# Substitutions in a minibinder against a *Bacillus toyonensis* ABC transporter permease

Target, an ABC transporter permease from *Bacillus toyonensis* (possibly a single domain): MADSTKASGFRALASFIQPVFASFPLKLMFMNVQFDLKKEYELPSTFVPKSGGVYTVSANAAFNPENLTKNSLVILNIHVNDILVATNNELFVSGMGTLIIEVNTIIQLKAKDRVEVFILALDNGRVFPASSSSSFMTSFQAIRSPSPL

Starting minibinder: MKDIEAAAQKLFSYLGDGESLLEYLREIKNNPLVYRETREQIYRHLRNQHGMSDEEIRELQDEVFGALEAEQ

The predicted pose of the binder on its target:
């Protein structure tokens, strides 16, 4: 039976609109903490595991470019200690609704690693908040996998 | 702080969006963690992408954010 003091996981939702400036990487902020089992999420933006292990880390962001009538490139990244470790890019296509872009990875982390989410868009736009009824819009989460030792 | 719009316009000319950014800053100024993080990210952007000196950035930010805080 796993010791409950070793359980690790958090989920945080964006709680306000975040403007994205063309070609400027924005570190996304997630202020609405749903749960944080070991108090490892440092507001406003950073997951800092207290113990080493293998983690599943994921983020999603709801984005609209300012100009909805043209295509726009959007990139969502996970950084560990300012080093890119996971990336995804999507094209906002003219006439679509809000783009939901996701990024995830399974990665070995050490205690005190700093895990953060960045969005980079070709054009100015906005990231939209999530709520309990729309948590799929913009969220950041991680969970530690059980380790055999 | 003389004129928040004039100071903000200079800041926002580097960021590419003037009026929307000012409205955003007004919205978040009462959340100290978000406000502080936002100021730090703007500082980093001005330093790294526009080559502004630390003194230039502090002066511009003090002007804009000082006027913003005095507004409300």
């Amino acid at each position: 039976m796993a010791d409950s003091t070793k359980a690790s996981g958090f989920r945080a939702l964006a709680s306000f609109i975040q403007p994205v400036f063309a070609s400027f990487p924005l570190k996304l902020m997630f202020m609405n903490v749903q749960f944080d089992l070991k108090k490892e999420y440092e507001l406003p933006s950073t997951f800092v595991p207290k113990s080493g292990g293998v983690y599943t880390v994921s983020a999603n962001a709801a984005f609209n470019p300012e100009n909805l009538t043209k295509n726009s490139l959007v990139i969502l990244n996970i950084h560990v200690n300012d080093i890119l470790v996971a990336t995804n890019n999507e094209l906002f296509v003219s006439g679509m609704g809000t783009l939901i872009i996701e990024v995830n990875t399974i990665i070995q982390l050490k205690a005190k690693d700093r895990v953060e989410v960045f969005i980079l868009a070709l054009d100015n736009g906005r990231v939209f908040p999530a709520s309990s009824s729309s948590s799929f819009m913009t969220s950041f989460q991680a969970i530690r996998s059980p380790s055999p030792l | 702080m003389k004129d928040i719009e004039a100071a903000a316009q200079k800041l926002f000319s580097y960021l590419g969006d003037g009026e929307s950014l000012l409205e955003y800053l007004r919205e978040i100024k009462n959340n100290p963690l978000v406000y502080r993080e936002t100021r730090e990210q703007i500082y980093r952007h001005l330093r790294n992408q526009h080559g502004m000196s630390d003194e230039e950035i502090r002066e511009l930010q003090d002007e804009v954010f000082g006027a913003l805080e005095a507004e409300q």

All structures and binding outcomes here are predictions from modeled complexes, not measurements.

## Round 1: Tyr24→Phe

The binder with Tyr24→Phe is predicted to outbind the starting design and becomes the incumbent. Both rings rest against target Phe16 and Pro19 from the binder's second helix, so the contacts do not explain the gain. Removing the hydroxyl may suit these nonpolar neighbors.

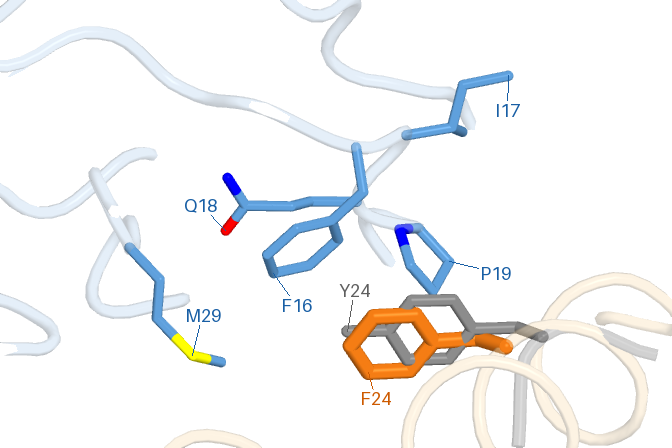
Tyr24→Phe near target Phe16, Pro19 and Met29, with the old side chain gray, the new one orange and target residues blue. These views use one predicted model apiece and draw its polar contacts as dashes; only those that persist from model to model count as bonds in the text.

## Round 2: Leu15→Ala and Asn31→Tyr

Should Leu15→Ala and Asn31→Tyr be adopted, the target is expected to be held more weakly, so the incumbent stays. Binder Leu15, in the first helix, lies against target Phe24, while loop residue Asn31 grazes target Met31. The variant has no reliable pose, and either lost nonpolar surface or added bulk could be responsible.

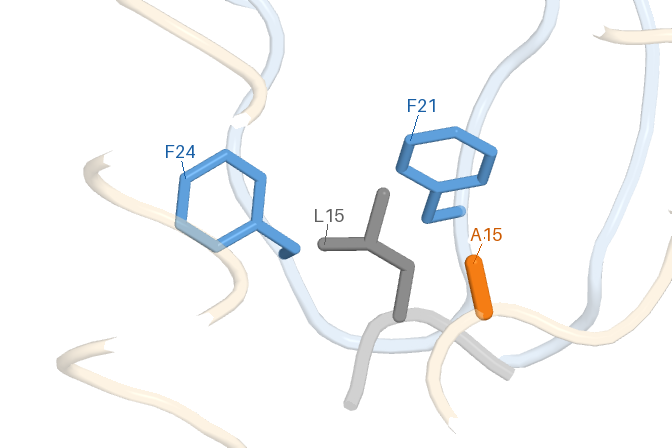
Leu15→Ala with target Phe21 and Phe24.

## Round 3: Val34→Trp

Given Val34→Trp, the model expects greatly diminished binding, and valine is retained. From the binder's third helix, Val34 nestles among target Phe16, Met29 and Met31. The variant cannot be placed with confidence, plausibly because an indole is too large for this site.

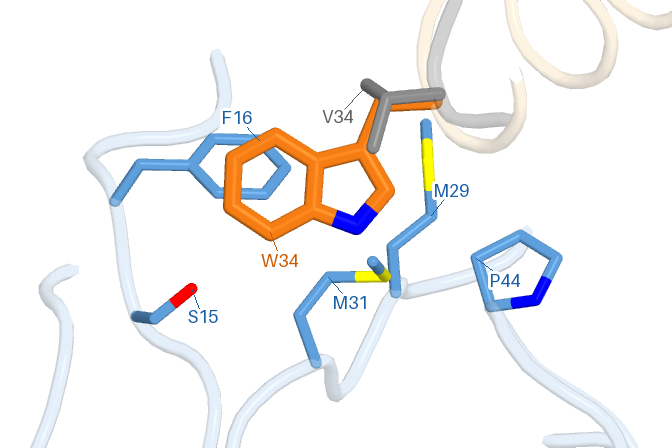
Val34→Trp, laid onto the earlier design's pose, near target Phe16, Met29 and Met31.

## Round 4: Glu37→Trp

If the binder is edited by Glu37→Trp, it is predicted to bind much less strongly, and the incumbent stands. Glu37, also in the third helix, forms a salt bridge with target Lys27 and touches target Met29 and Pro44. No dependable complex emerges with tryptophan, which cannot pair with the lysine's charge and may crowd its neighbors.

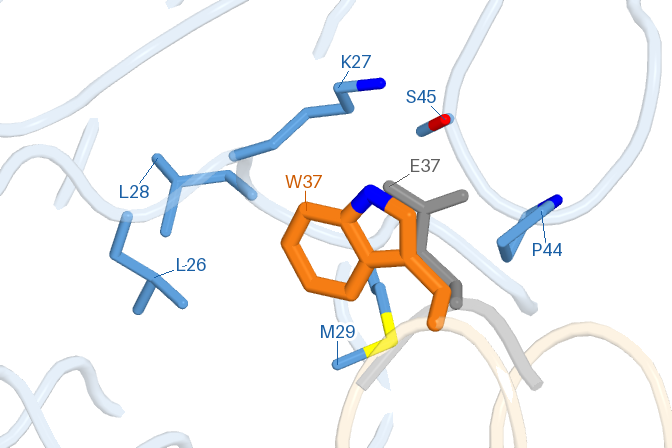
Glu37→Trp near target Lys27, Met29 and Pro44.

## Round 5: Leu33→Val

If Leu33→Val is made, the binder is expected to bind about equally well, so leucine stays. Early in the third helix, leucine meets target Leu43, whereas valine also meets target Met31 and Pro44. Either aliphatic side chain appears adequate, and the extra partners bring no evident benefit.

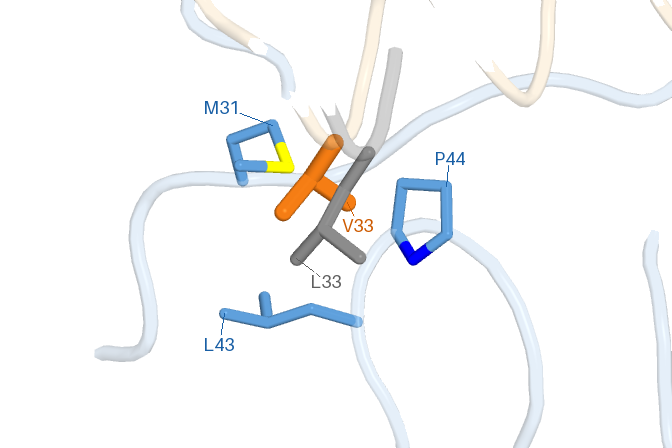
Leu33→Val with target Met31, Leu43 and Pro44.

## Round 6: Leu21→Gln, Thr38→Val and Gln41→Asn

Together, Leu21→Gln, Thr38→Val and Gln41→Asn severely impair predicted binding and are set aside. In the incumbent, loop residue Leu21 contacts target Phe21, Thr38 brushes target Met29, and Gln41 lies along target Lys27, hydrogen bonding to its backbone. The shorter asparagine might not reach that backbone, but with an uncertain pose and simultaneous changes, no single cause can be assigned.

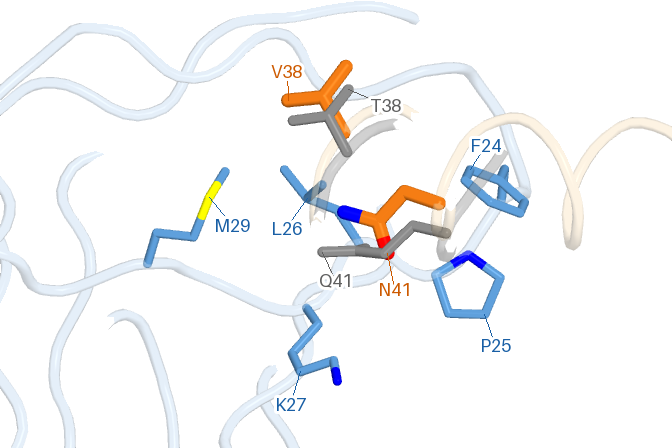
Gln41→Asn and Thr38→Val near target Leu26, Lys27 and Met29.

## Round 7: Leu33→Trp, Glu37→Phe and Gln41→Asp

The binder with Leu33→Trp, Glu37→Phe and Gln41→Asp is predicted to underperform the incumbent by a wide margin and is dropped. The original residues contact target Leu43 and both the side chain and backbone of target Lys27. The variant yields no trustworthy pose. Losing the Glu37 salt bridge would fit round 4, although the other substitutions may contribute.

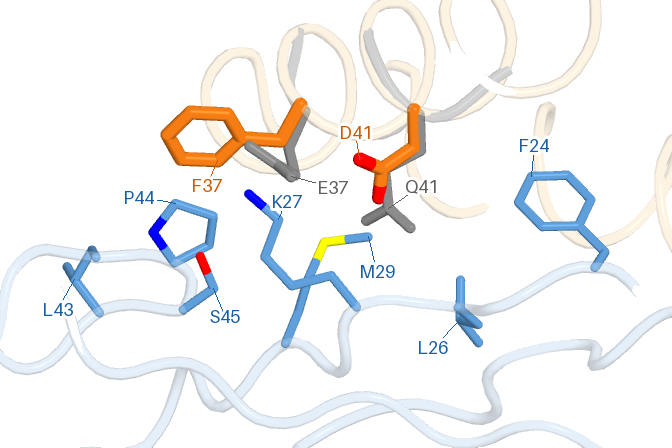
Gln41→Asp and Glu37→Phe, laid onto the earlier design's pose, near target Lys27, Met29 and Pro44.

## Round 8: Leu21→His

Should Leu21→His be adopted, the target is expected to be held more tightly, and this variant becomes the incumbent. Leucine touches target Phe21, but histidine lies against target Pro19. Binder Phe12 picks up target Phe21, and the Gly16 backbone hydrogen bonds to target Asn124. A flat ring suits a proline's face, and these gains may outweigh the new proximity of binder Glu19 to the like-charged target Glu66.

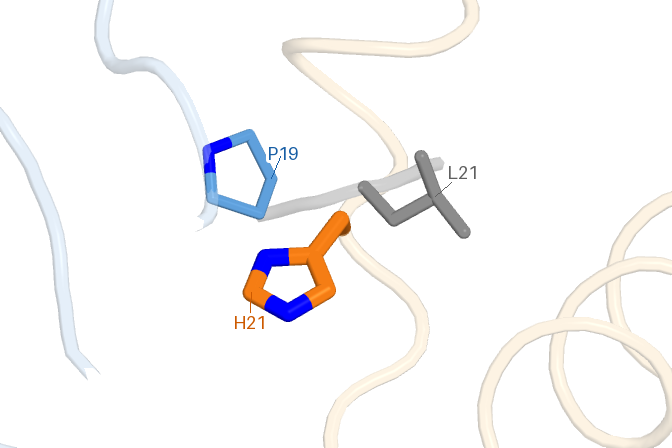
Leu21→His beside target Pro19, with the old binder laid onto the new pose.

## Round 9: Tyr14→Thr, Val34→Ala and Tyr43→Arg

Given Tyr14→Thr, Val34→Ala and Tyr43→Arg, the model expects improved binding, and all three pass into the incumbent. Binder positions 14 and 43 have no persistent target contact before or after. Ala34 keeps target Phe16 and Met31 but loses Met29, while binder Phe24 gains target Gln18 and binder Ile28 gains target Phe16. A smaller residue at 34 may let the helices settle closer, consistent with round 3, but its effect is not isolated.

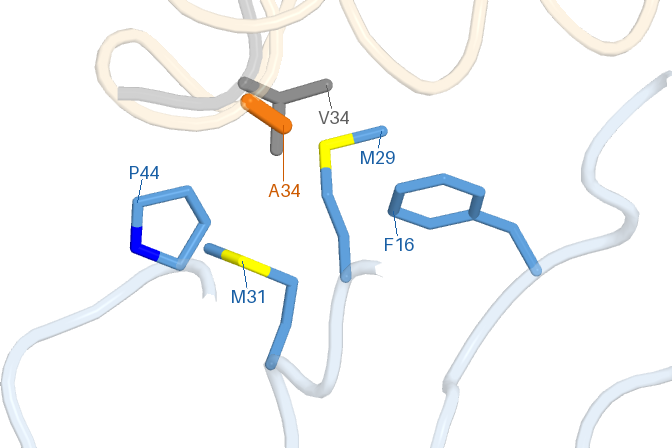
Val34→Ala near target Phe16, Met29 and Met31.

## Round 10: Gln9→Leu, Asp17→Met and Ser20→Asp

If the binder is edited by Gln9→Leu, Asp17→Met and Ser20→Asp, it is predicted to bind about as strongly, and the incumbent remains. Binder positions 9 and 20 make no lasting contact in either form. In the loop, Asp17 touches target Phe21 and Asn124 but sits near the like-charged target Glu66. Methionine removes that charge and adds target Pro19. The binder's Gly18 gains a backbone hydrogen bond to target Glu66, and its Glu19 a salt bridge with target Arg126. These contacts look favorable and leave the neutral outcome unexplained.

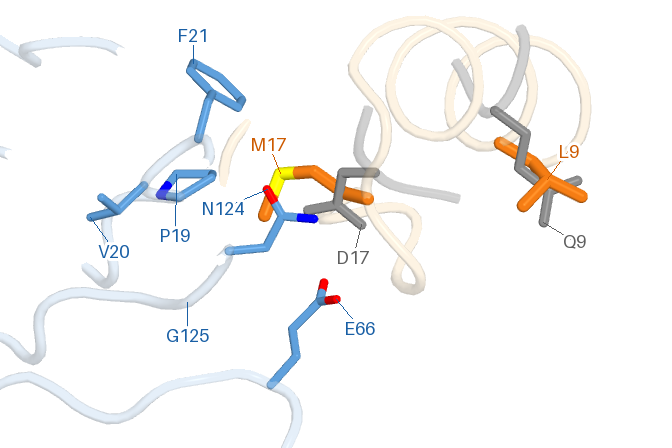
Asp17→Met and Gln9→Leu, with target Pro19, Phe21, Glu66 and Asn124.

## Round 11: Asp17→Met and His45→Tyr

If Asp17→Met and His45→Tyr are made, the binder is expected to bind better, and both enter the incumbent. Met17 again replaces an acidic group near target Glu66, now touching that residue as well as target Pro19, Phe21 and Asn124. The backbone at binder Gly18 and Glu19 hydrogen bonds to target Glu66, and binder Phe12 moves from target Phe21 to Pro19.

In the third helix, His45 meets only target Phe24, whereas the larger tyrosine also reaches target Phe21. Round 10 hints that this aromatic contact matters, but neither substitution is tested alone.

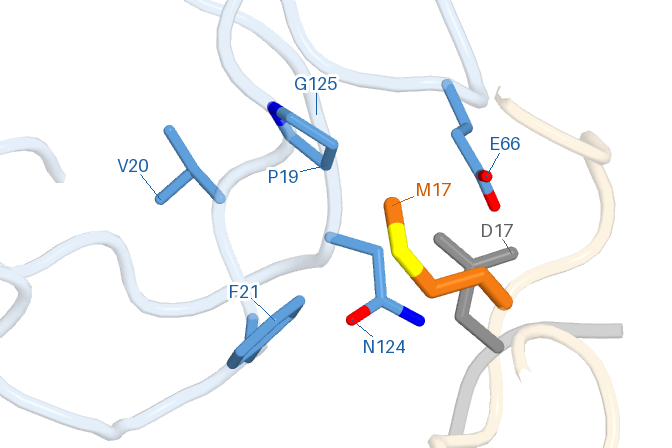
Asp17→Met near target Pro19, Phe21, Glu66 and Asn124.

## Round 12: Phe12→Lys

Phe12→Lys sharply impairs predicted binding and is not kept. From the first helix, phenylalanine covers target Pro19, while lysine finds no stable partner. Despite some new contacts elsewhere, binder Leu15 loses target Phe21, and binder Met17 loses target Glu66 and Asn124. The ring therefore seems to help position the neighboring helix end and loop.

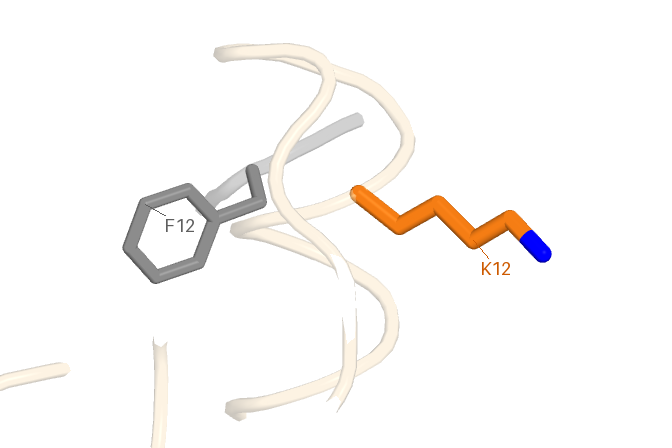
Phe12→Lys, with the old binder laid onto the new pose and no target residue close enough to be drawn.

## Round 13: Glu27→Asp

The binder with Glu27→Asp is predicted to roughly match the incumbent, which stays. Both acidic side chains touch target Phe16 from the second helix, suggesting that this contact tolerates the loss of a methylene group.

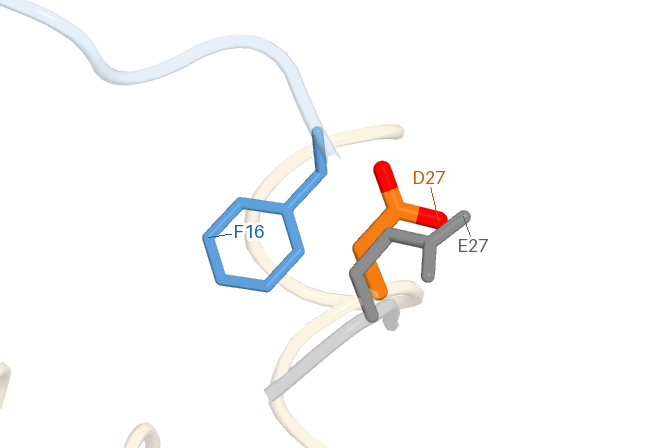
Glu27→Asp beside target Phe16.

## Round 14: Ser20→Asp

Should Ser20→Asp be adopted alone, the target is expected to be held about equally tightly, so serine remains. Neither residue engages the target consistently from this loop position, which probably explains why the added charge matters little.

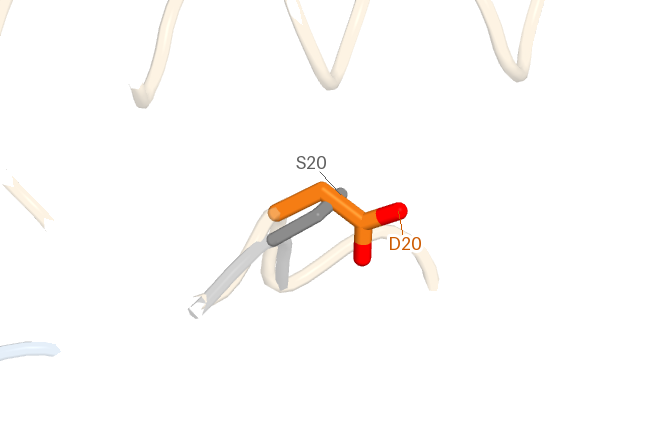
Ser20→Asp, with no target residue close enough to be drawn.

## Round 15: Arg44→Glu and Gly66→Asp

Given Arg44→Glu and Gly66→Asp, the model expects diminished binding, and the incumbent is unchanged. Binder Arg44 skims target Phe24, and glutamate contacts it more fully. Binder position 66, in the fourth helix, has no steady target partner either way. The contacts do not account for the loss. Arg44 starts out near the like-charged target Lys27, but that proximity disappears in round 11, leaving little repulsion for a charge reversal to relieve.

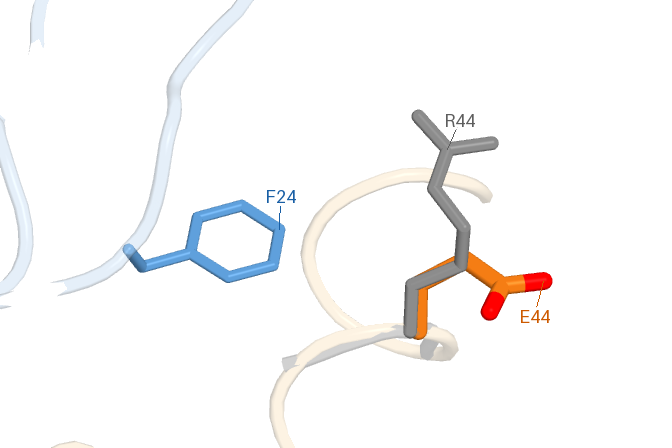
Arg44→Glu beside target Phe24.

## Round 16: Met17→Ala, Glu27→Phe and Leu33→Tyr

If the binder is edited by Met17→Ala, Glu27→Phe and Leu33→Tyr, it is predicted to bind far less strongly, and the set is discarded. Ala17 gives up target Pro19 and Phe21 and only grazes target Glu66 and Asn124, while binder Glu19 loses its backbone hydrogen bond. Phe27 keeps target Phe16, and Tyr33 adds target Met31 and Pro44 to Leu43, but binder Phe24 and Ala34 both lose target Met29. Shortening residue 17 is a plausible cause, though the new rings may also shift the helices.

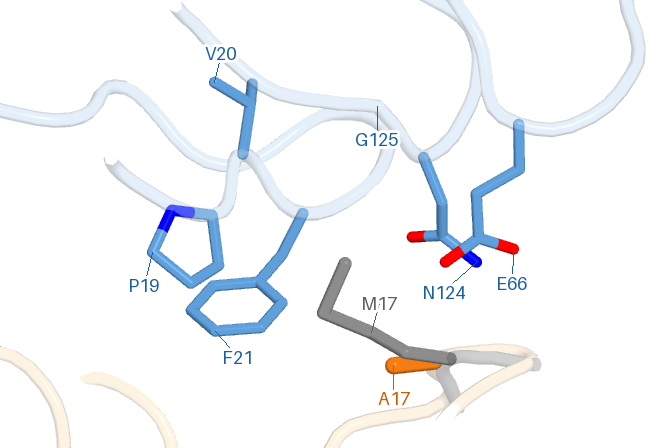
Met17→Ala near target Pro19, Phe21, Glu66 and Asn124.

## Round 17: Met17→Thr and Arg44→Thr

If Met17→Thr and Arg44→Thr are made, the binder is expected to bind much worse, so neither is kept. Thr17 hydrogen bonds to target Glu66 and touches target Asn124, but misses target Pro19 and Phe21. The backbone hydrogen bonds from binder Gly18 and Glu19 disappear, and Thr44 loses arginine's slight contact with target Phe24. As in round 16, a short residue at 17 accompanies a less engaged loop, although position 44 may share responsibility.

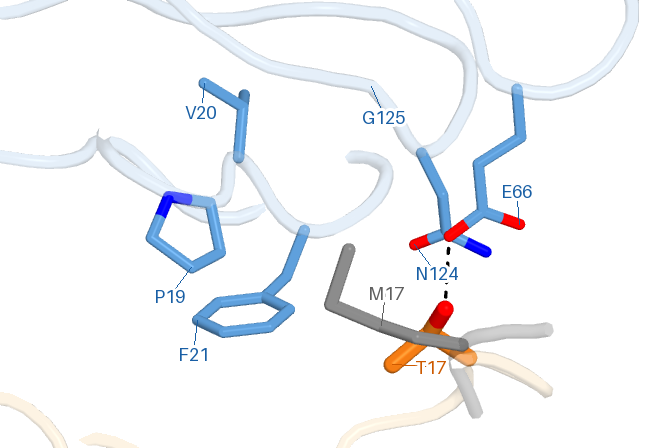
Met17→Thr near target Pro19, Phe21, Glu66 and Asn124.

## Final design

The best design overall comes from round 11 and carries Tyr14→Thr, Asp17→Met, Leu21→His, Tyr24→Phe, Val34→Ala, Tyr43→Arg and His45→Tyr. It is predicted to bind far better than the starting design, with a confidently modeled interface.

Final sequence: MKDIEAAAQKLFSTLGMGESHLEFLREIKNNPLAYRETREQIRRYLRNQHGMSDEEIRELQDEVFGALEAEQ

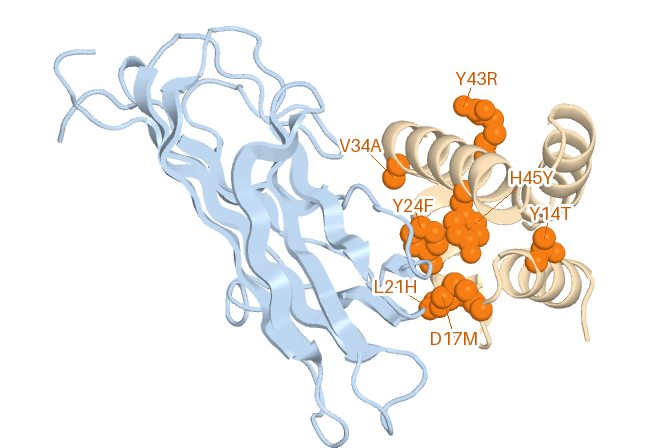
The whole final complex, with the target pale blue, the binder pale orange and side chains that differ from the start as orange spheres.

## What this target wants from a binder

The predictions favor covering the target's Phe16, Pro19, Phe21 and Phe24 with rings and nonpolar side chains. Binder Phe12, His21 and Phe24 gather around target Pro19, with binder Phe24 also reaching target Phe16. Binder Leu15 and Tyr45 meet target Phe21. A long, uncharged residue such as methionine appears to suit position 17, in a loop whose backbone hydrogen bonds to target Glu66 and Asn124. The support for Leu15, Met17 and Tyr45 comes only from combined substitutions.

Along the third helix, the predictions favor a small residue at 34, facing target Met29 and Met31, and leucine or valine at 33. They also favor retaining Glu37 for its salt bridge with target Lys27 and, less certainly, Gln41 for its hydrogen bond to that residue's backbone. Aspartate is tolerated at binder positions 20 and 27.

The clearest things to avoid are lysine at 12 and tryptophan at 34 or 37. Shortening Met17 or Gln41, placing an aromatic ring at 33 and replacing Arg44 also accompany weaker predicted binding, though always alongside other changes.